Designing an antibody Fv against a ThiS family protein

The target sequence: MAKLRLLKTGHGDLCLAEWDKDRPETITDAAAAFAEHFTPGRLAFRLDGPGQTRPIRAFDATAPEILLVPAIQGG

The starting Fv, heavy chain (HC) and light chain (LC): VH: EVQLVESGGGLVQPGGSLRLSCAASGFTFSSATMHWVRQAPGKGLEWVASIDLSDGSTSYADSVKGRFTISADTSKNTAYLQMNSLRAEDTAVYYCARDTESDGLQDYLGSGGVILYWGQGTLVTVSS VL: DIQMTQSPSSLSASVGDRVTITCRASQSIFFSLAWYQQKPGKAPKLLIYSAFLLSSGVPSRFSGSRSGTDFTLTISSLQPEDFATYYCQQSGSSTLTFGQGTKVEIK

Predicted starting complex, target first:
Amino acid sequence: MAKLRLLKTGHGDLCLAEWDKDRPETITDAAAAFAEHFTPGRLAFRLDGPGQTRPIRAFDATAPEILLVPAIQGG
Amino acid sequence: EVQLVESGGGLVQPGGSLRLSCAASGFTFSSATMHWVRQAPGKGLEWVASIDLSDGSTSYADSVKGRFTISADTSKNTAYLQMNSLRAEDTAVYYCARDTESDGLQDYLGSGGVILYWGQGTLVTVSS
Amino acid sequence: DIQMTQSPSSLSASVGDRVTITCRASQSIFFSLAWYQQKPGKAPKLLIYSAFLLSSGVPSRFSGSRSGTDFTLTISSLQPEDFATYYCQQSGSSTLTFGQGTKVEIK
């Protein structure tokens, strides 16, 4: 099962969805969760193992894990 | 421009009290999360306390619980650290710090626990 | 409280060296880790947040990574301005905890 996760700093992580690449209804549900939570000011990455992070701009059902993190706005 | 200016440090005897102030400007104070972080001379950083000004919730390091109180006055854009029952090990530079902020997303999940802005620090010396 | 074990406590390096500093969390903190740089007499400066994201204005020679509860800060080619003390800091709980620090000195 692949996972969509949101980093909630100070409180750990939040698993927003799981999907099975072989079950289209789970992919559809995960894509909807991604669209709901990939809002302006957040960054999305696919995680393919230790030190293997790649930015994405759309839901990627082939990813084993997708991470949403807040973008820090500094001066 | 974000600015954090600490004041109120000084020499105090063990068992004494001191209140630190942090004057803040350049950001929306009433929805910020503020931290106090200290550093003993020649030592590392130690988190002391936090306040989330959006809901007033606070948290404290075990080393200061029951002795220190973090607070704020949003009408003055000022955070405070009240330090009671001071001990020699409380001797440190105390930094006021602002947590990170996500424009337009603060009310959804926030970015808590990452410190982007630091003041200059104020020295507290606890010595007989 | 979540303990952060940072190593080494100090290291000596030359300009151009690749430098690696590690932190281990006593329990899972996911990606809730930041790295700070501090020069003598100055407040700390945020380098890395969310374990691998560079703060604005931080040079690309700095990078961060996570493997389980092990976190690494890497400076790919050390510059003269990088001689400083580095701290990791966890935010995986309602409390914050810093590592003990790593002093990077000129060899």
């Amino acid at each position: 099962m692949a996972k969509l996760r949101l980093l909630k700093t100070g409180h750990g992580d939040l698993c927003l969805a799981e999907w099975d690449k072989d079950r289209p209804e789970t992919i559809t549900d995960a894509a909807a969760a991604f669209a709901e939570h990939f809002t302006p000011g957040r960054l999305a990455f696919r995680l393919d193992g230790p030190g293997q992070t790649r930015p994405i701009r759309a839901f990627d059902a082939t990813a084993p894990e997708i991470l949403l993190v807040p973008a820090i706005q500094g001066g | 421009e974000v600015q954090l200016v600490e004041s109120g440090g000084g020499l105090v005897q063990p068992g004494g009290s001191l209140r630190l102030s942090c004057a803040a400007s350049g950001f929306t104070f009433s929805s910020a999360t503020m931290h106090w972080v200290r550093q003993a001379p020649g030592k590392g950083l130690e988190w002391v306390a936090s306040i989330d000004l959006s809901d007033g919730s606070t948290s404290y390091a075990d080393s200061v619980k029951g002795r220190f109180t973090i607070s704020a006055d949003t009408s003055k854009n000022t955070a405070y650290l009240q330090m009671n029952s001071l001990r020699a090990e409380d001797t440190a530079v105390y930094y006021c710090a602002r947590d990170t902020e996500s424009d337009g997303l603060q009310d959804y999940l926030g970015s808590g626990g990452v410190i982007l802005y630091w003041g200059q620090g104020t020295l507290v010396t606890v010595s007989s | 409280d979540i303990q952060m074990t940072q190593s080494p406590s100090s290291l000596s390096a030359s300009v151009g060296d690749r430098v690696t500093i590690t932190c281990r969390a006593s329990q899972s903190i996911f990606f809730s880790l930041a790295w700070y740089q501090q020069k003598p007499g100055k407040a700390p400066k945020l380098l890395i947040y969310s374990a691998f994201l560079l703060s604005s204005g931080v040079p690309s020679r700095f990078s961060g990574s996570r493997s389980g509860t092990d976190f690494t800060l890497t400076i790919s080619s050390l510059q003269p301005e990088d001689f400083a003390t580095y701290y990791c800091q966890q935010s995986g709980s309602s409390t914050l905890t810093f590592g003990q620090g790593t002093k990077v000195e000129i060899k």

Numbering is sequential along each chain; binder residues carry HC or LC, and unprefixed residues belong to the target. The site is a strand surface with neighboring loops. Initially, the light chain covers hydrophobic Leu7, Phe45, Leu47, Leu67 and Val69, while CDR-H3 reaches Thr9 and the tail from Ile72 to Gly75. Nothing here is measured: every structure and every effect on binding is a model's prediction.

Each mutant is built on and compared with the incumbent, the best design so far.

Q: What do HC Leu109Phe, HC Ser111Tyr, LC Phe30Tyr and LC Ser55Leu do together?

A: The set is computed to be favorable and becomes the incumbent. LC Tyr30 keeps the old ring's contacts with Arg5, Leu7, Asp13 and Leu67 and adds a hydrogen bond to Glu65. HC Tyr111 trades a backbone hydrogen bond to Thr9 for wider packing on Leu7, Pro70 and Ile72, and LC Leu55 newly reaches Ile72. HC Phe109 loses the leucine's packing on Leu6 and Lys8. Extra hydrophobic coverage may outweigh the losses, though no mutation can be credited alone.

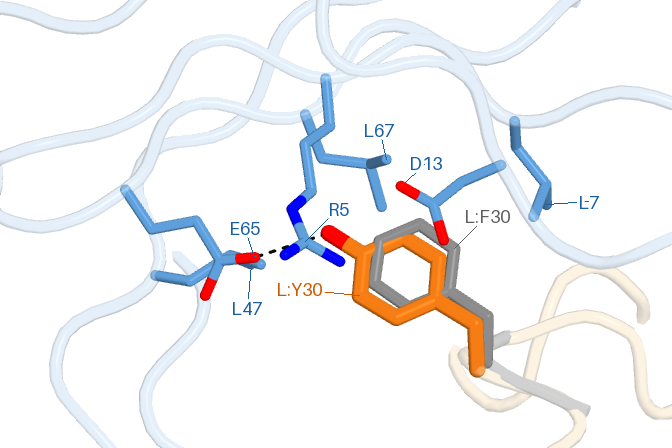
LC Phe30Tyr near Arg5, Leu7 and Glu65, with the old side chain gray, the new one orange and target residues blue. Dashes in these pictures mark polar contacts in a single prediction; a bond that most other predictions lack is treated as absent in the text.

Q: How about HC Phe109Leu, HC Val114Gln, LC Tyr30Asp and LC Gly92Gln?

A: These are computed to be strongly unfavorable. The model cannot place the mutant reliably, so explanations are tentative. HC Val114 had rested on Ile72, a poorer partner for polar glutamine, and LC Asp30 replaces a ring with a negative charge near Asp13 and Glu65.

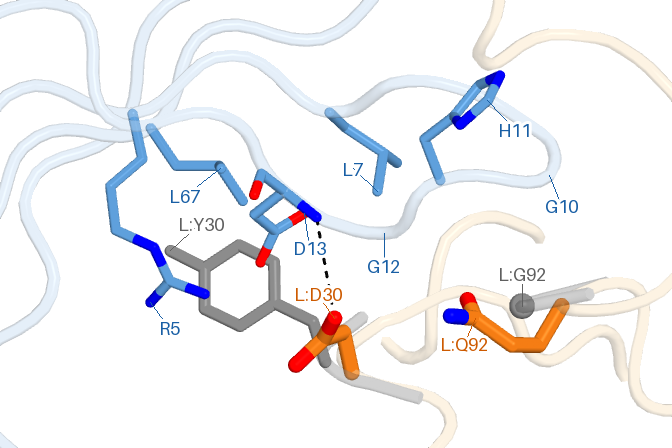
LC Tyr30Asp and LC Gly92Gln near Leu7, Gly12 and Asp13.

Q: What follows from HC Ser102Phe, HC Phe109Tyr and LC Phe52Leu?

A: The computed effect is very unfavorable, with no dependable pose. The two HC positions had little or no contact, but LC Phe52 lay against Phe45 and Thr53. Leucine may cover that patch less well.

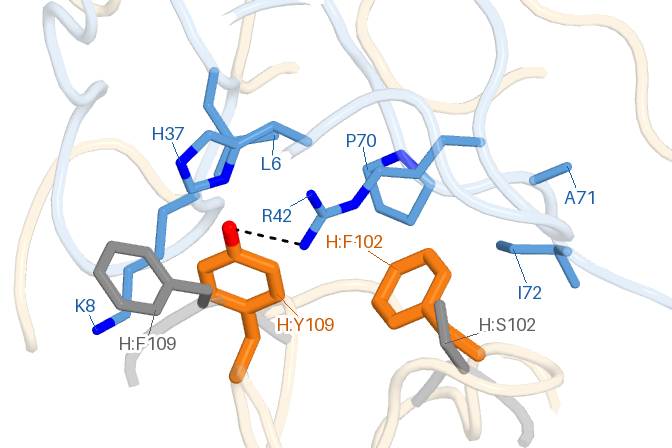
HC Phe109Tyr and HC Ser102Phe, with Leu6, Lys8 and Arg42.

Q: And HC Ser102Tyr with LC Phe31Val?

A: This pair is computed to be highly unfavorable, and its placement is uncertain. Valine is probably too short to span Leu7, Leu47 and Leu67 as LC Phe31 did. However, both mutants with a ring at HC 102 lose, so that noncontacting position could also matter.

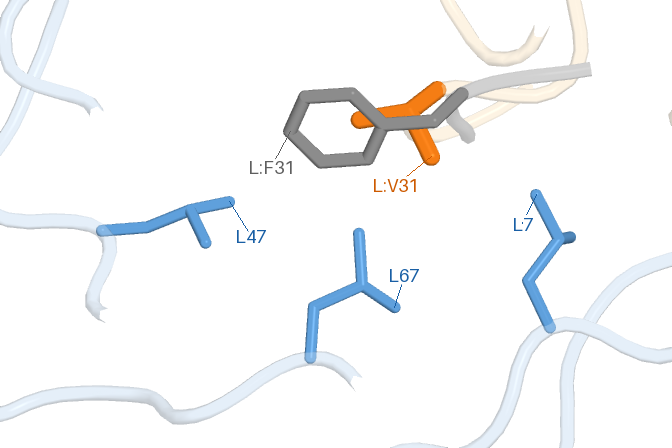
LC Phe31Val beside Leu7, Leu47 and Leu67.

Q: Suppose we combine HC Tyr111Val, LC Tyr30Gln, LC Leu53Trp and LC Leu55Tyr?

A: The combination is computed to be sharply unfavorable, without a trustworthy pose. Two packing rings disappear, while bulkier ones replace LC Leu53, on Leu43, Phe45 and Val69, and LC Leu55, on Ile72. Lost coverage and crowding are both plausible.

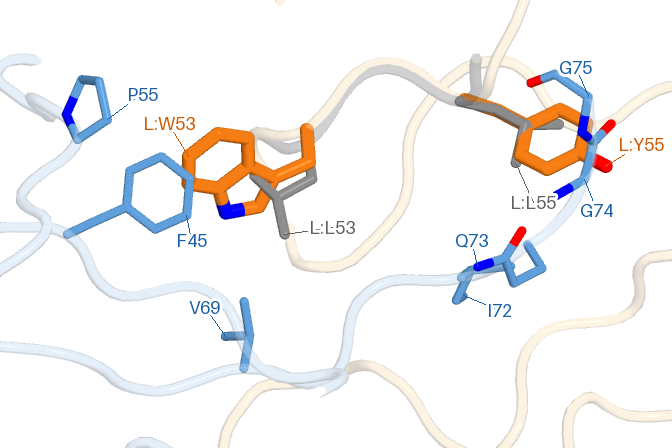
LC Leu53Trp and LC Leu55Tyr, laid onto the incumbent's pose near Phe45, Val69 and Ile72.

Q: What about LC Tyr30Lys and LC Ser91Lys?

A: Together they are computed to be very unfavorable, and the pose is unresolved. Lysine might complement Asp13 or Glu65, but it lacks the flat face LC Tyr30 laid on Leu7 and Leu67, and Arg5 is nearby. LC Ser91 had only grazed Gly10, where a long side chain may not fit.

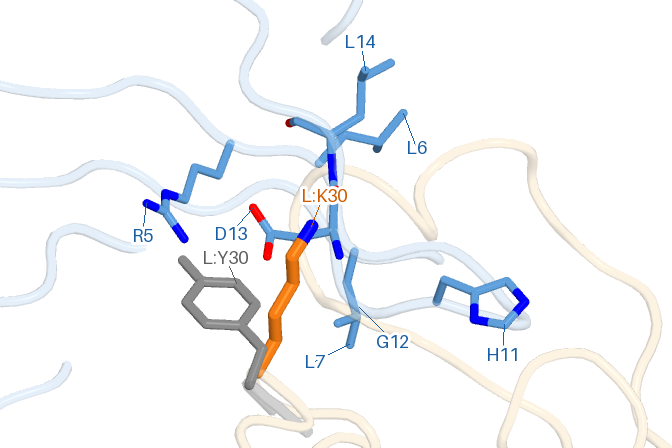
LC Tyr30Lys, laid onto the incumbent's pose near Arg5, Leu7 and Asp13.

Q: How do HC Thr100Val and LC Ser50Gln fare?

A: They are computed to be strongly unfavorable, with no reliable placement. Valine resembles the threonine that lay on Ile72, minus its hydroxyl, and glutamine enlarges a residue that skimmed Leu7 and Val69. These contacts do not explain so large a loss.

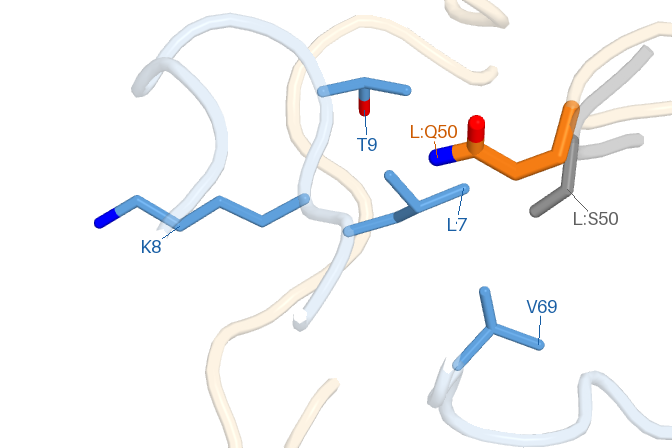
LC Ser50Gln near Leu7, Thr9 and Val69.

Q: What happens with HC Gly112Gln, LC Tyr30Asp and LC Ser56Gln?

A: The mutant is computed to be unfavorable, its pose uncertain. The glutamines replace small residues that brushed Thr9 and Gly74. Losing the LC Tyr30 ring is again a suspect.

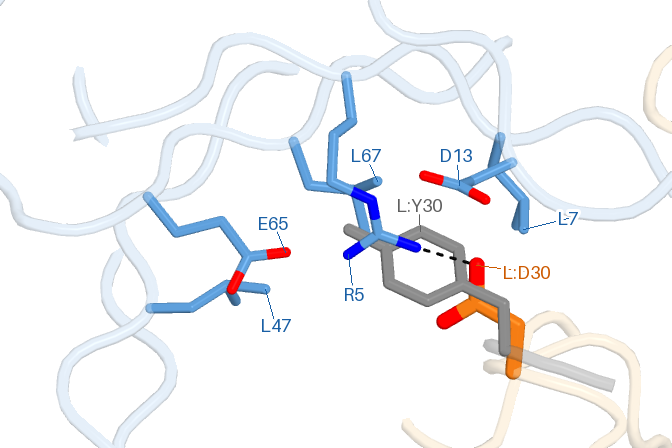
LC Tyr30Asp among Arg5, Asp13 and Glu65.

Q: What do HC Gly112Thr and LC Phe31Tyr bring?

A: The pair is computed to be favorable and is carried forward. HC Thr112 forms a backbone hydrogen bond with Thr9, which the glycine only grazed; threonine may stiffen the loop usefully. LC Tyr31 retains the packing on Leu7, Leu47 and Leu67, with no new contact to show what its hydroxyl contributes.

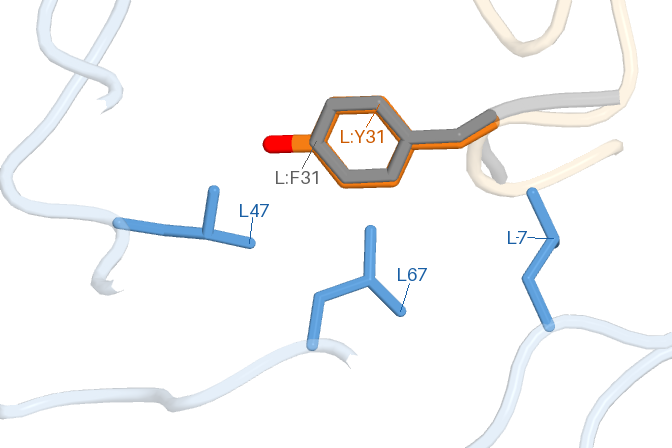
LC Phe31Tyr against Leu7, Leu47 and Leu67.

Q: How about LC Gly92Asp, LC Ser94Gly and LC Leu96Gly?

A: Computed to be favorable, this trio gives a new incumbent. LC Asp92 turns a faint contact with Gly12 into backbone-to-backbone hydrogen bonds with His11 and Gly12, despite the like charge of Asp13 nearby. The new glycines make little or no contact, but may let CDR-L3 settle. HC Phe109 gains a backbone hydrogen bond to His11, HC Thr112 exchanges its bond to Thr9 for packing, and LC Phe52 reaches Leu47, while LC Ser32 leaves Thr9.

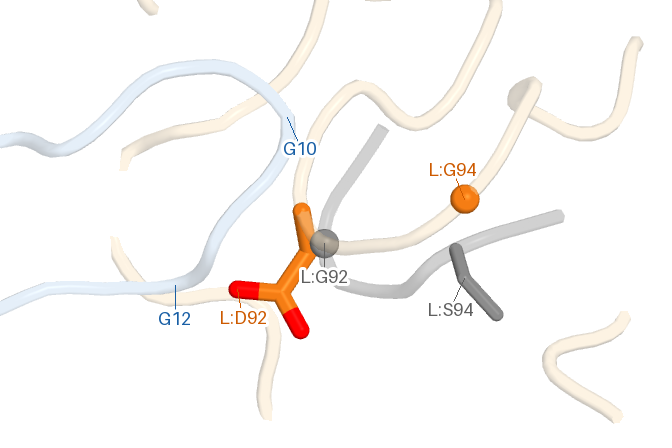
LC Gly92Asp and LC Ser94Gly beside Gly10 and Gly12.

Q: What comes of HC Thr112Ser, HC Val114Gln, HC Leu116Gly and LC Tyr30Asp?

A: The result is computed to be highly unfavorable, with no credible pose. The mutations trim HC Thr112 at Thr9 and Gly10, remove the HC Leu116 side chain from Gly74, and take away the LC Tyr30 ring. The combined loss of packing probably hurts.

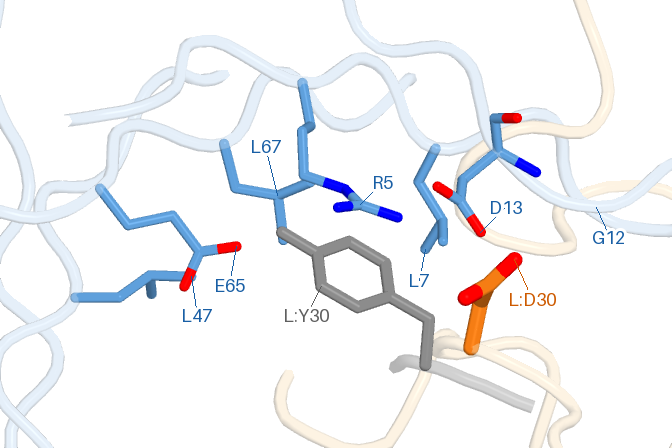
LC Tyr30Asp, laid onto the incumbent's pose near Leu7, Asp13 and Glu65.

Q: And HC Gln106Asp with HC Tyr108Asn?

A: This change is computed to be unfavorable. HC Asp106 gains a salt bridge with Arg42 where glutamine had no steady contact, and HC Asn108 keeps only a faint touch on Lys8. HC Phe109 and HC Tyr111 lose their backbone hydrogen bonds to His11, the tyrosine shifting to Thr9 and Pro70. The salt bridge apparently does not repay that rearrangement.

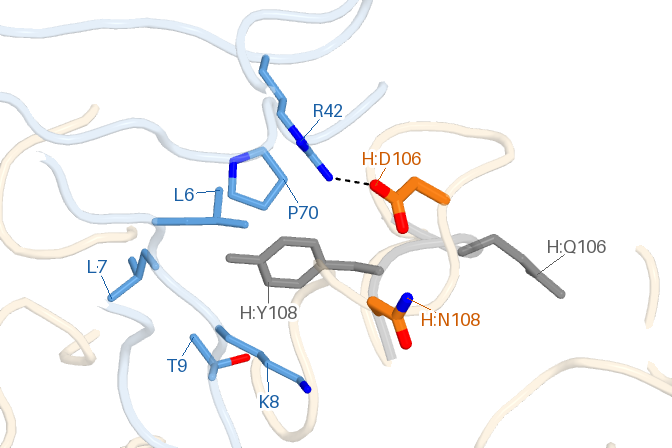
HC Tyr108Asn and HC Gln106Asp near Lys8 and Arg42.

Q: What do HC Gly104Arg, HC Phe109Leu, LC Tyr31Phe and LC Ser91Gly do?

A: They are computed to be very unfavorable. Both LC positions keep their contacts, and HC Arg104 merely brushes Pro40. HC Leu109 lies on Arg42 instead of Lys8 and His11, and HC Tyr111 loses its bond to His11. LC Tyr30 also leaves Leu7, and LC Phe52 leaves Leu47, suggesting a generally looser fit.

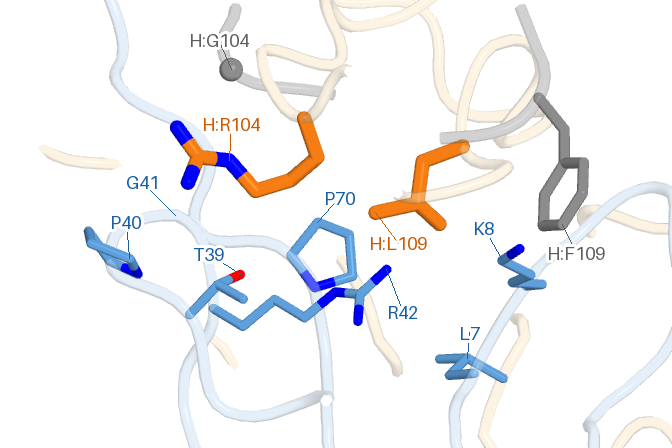
HC Phe109Leu and HC Gly104Arg near Lys8, Pro40 and Arg42.

Q: What if LC Tyr30Gly accompanies LC Tyr31Phe?

A: The computed outcome is strongly unfavorable. Glycine forfeits the ring's packing and its Glu65 hydrogen bond, while LC Phe31 shifts from Leu7 to Asp13. HC Phe109 and HC Tyr111 lose their bonds to His11, and new LC Asp92 bonds with Gly10 and Gly12 evidently do not compensate.

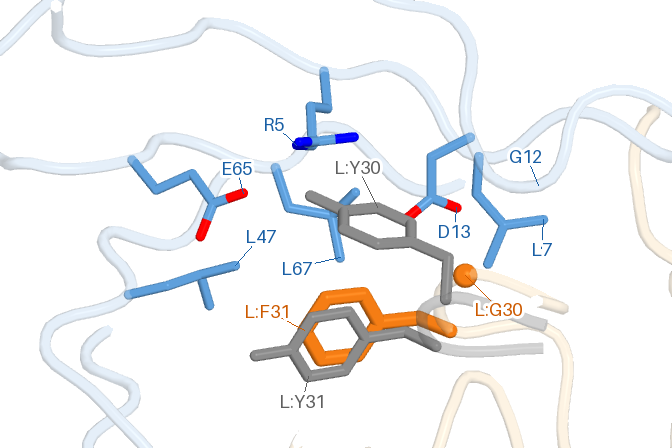
LC Tyr30Gly and LC Tyr31Phe near Leu7, Asp13 and Leu67.

Q: How do HC Thr112Gly, LC Tyr31Phe and LC Gly94Ser fare?

A: These reversions are computed to be sharply unfavorable. The two LC positions keep their contacts, but HC Gly112 loses the Thr9 packing and the Gly10 backbone bond. HC Phe109 and HC Tyr111 again lose their bonds to His11, the tyrosine moving to Pro70 and Ile72. HC Thr112 may hold the loop in place, although all three mutants carrying LC Tyr31Phe lose, so that hydroxyl could matter too.

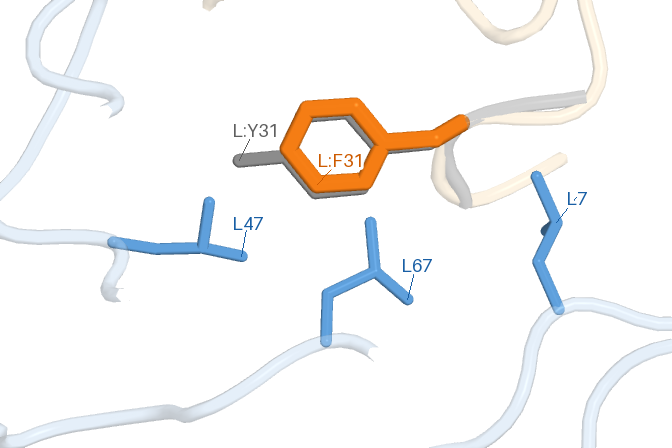
LC Tyr31Phe beside Leu7, Leu47 and Leu67.

The best design carries HC Leu109Phe, Ser111Tyr and Gly112Thr, with LC Phe30Tyr, Phe31Tyr, Ser55Leu, Gly92Asp, Ser94Gly and Leu96Gly. It is computed to be far more favorable than the start, with a confidently modelled interface.

Its sequence: VH: EVQLVESGGGLVQPGGSLRLSCAASGFTFSSATMHWVRQAPGKGLEWVASIDLSDGSTSYADSVKGRFTISADTSKNTAYLQMNSLRAEDTAVYYCARDTESDGLQDYFGYTGVILYWGQGTLVTVSS VL: DIQMTQSPSSLSASVGDRVTITCRASQSIYYSLAWYQQKPGKAPKLLIYSAFLLLSGVPSRFSGSRSGTDFTLTISSLQPEDFATYYCQQSDSGTGTFGQGTKVEIK

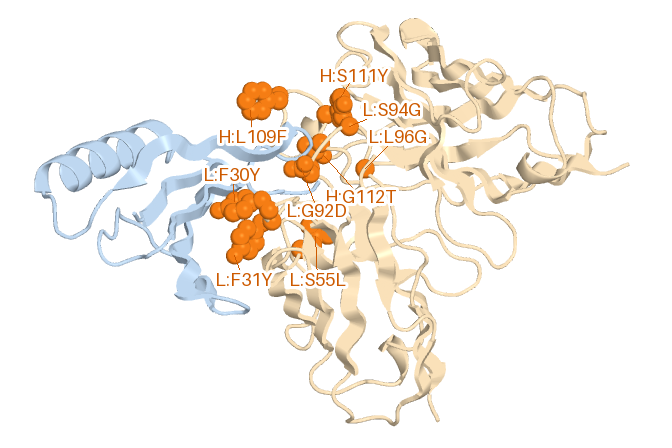
The final complex, with the target pale blue, the binder pale orange and side chains that differ from the start as orange spheres.

So what does this target want? The predictions favor aromatic rings at LC 30, 31 and 52 over Leu7, Phe45, Leu47 and Leu67, with the LC Tyr30 hydroxyl reaching Glu65. They favor leucines at LC 53 and 55 against Val69 and Ile72, while HC Thr100, HC Leu116, HC Tyr117 and LC Tyr49 hold the tail. Along Thr9 to Gly12, they favor backbone hydrogen bonding from HC Phe109, Tyr111 and Thr112 and from LC Ser91 and Asp92.

They disfavor replacing the LC rings with small or charged residues, and gaining a salt bridge at the expense of the His11 bonds. Since every mutation is tested in company, these preferences are inferences from combinations.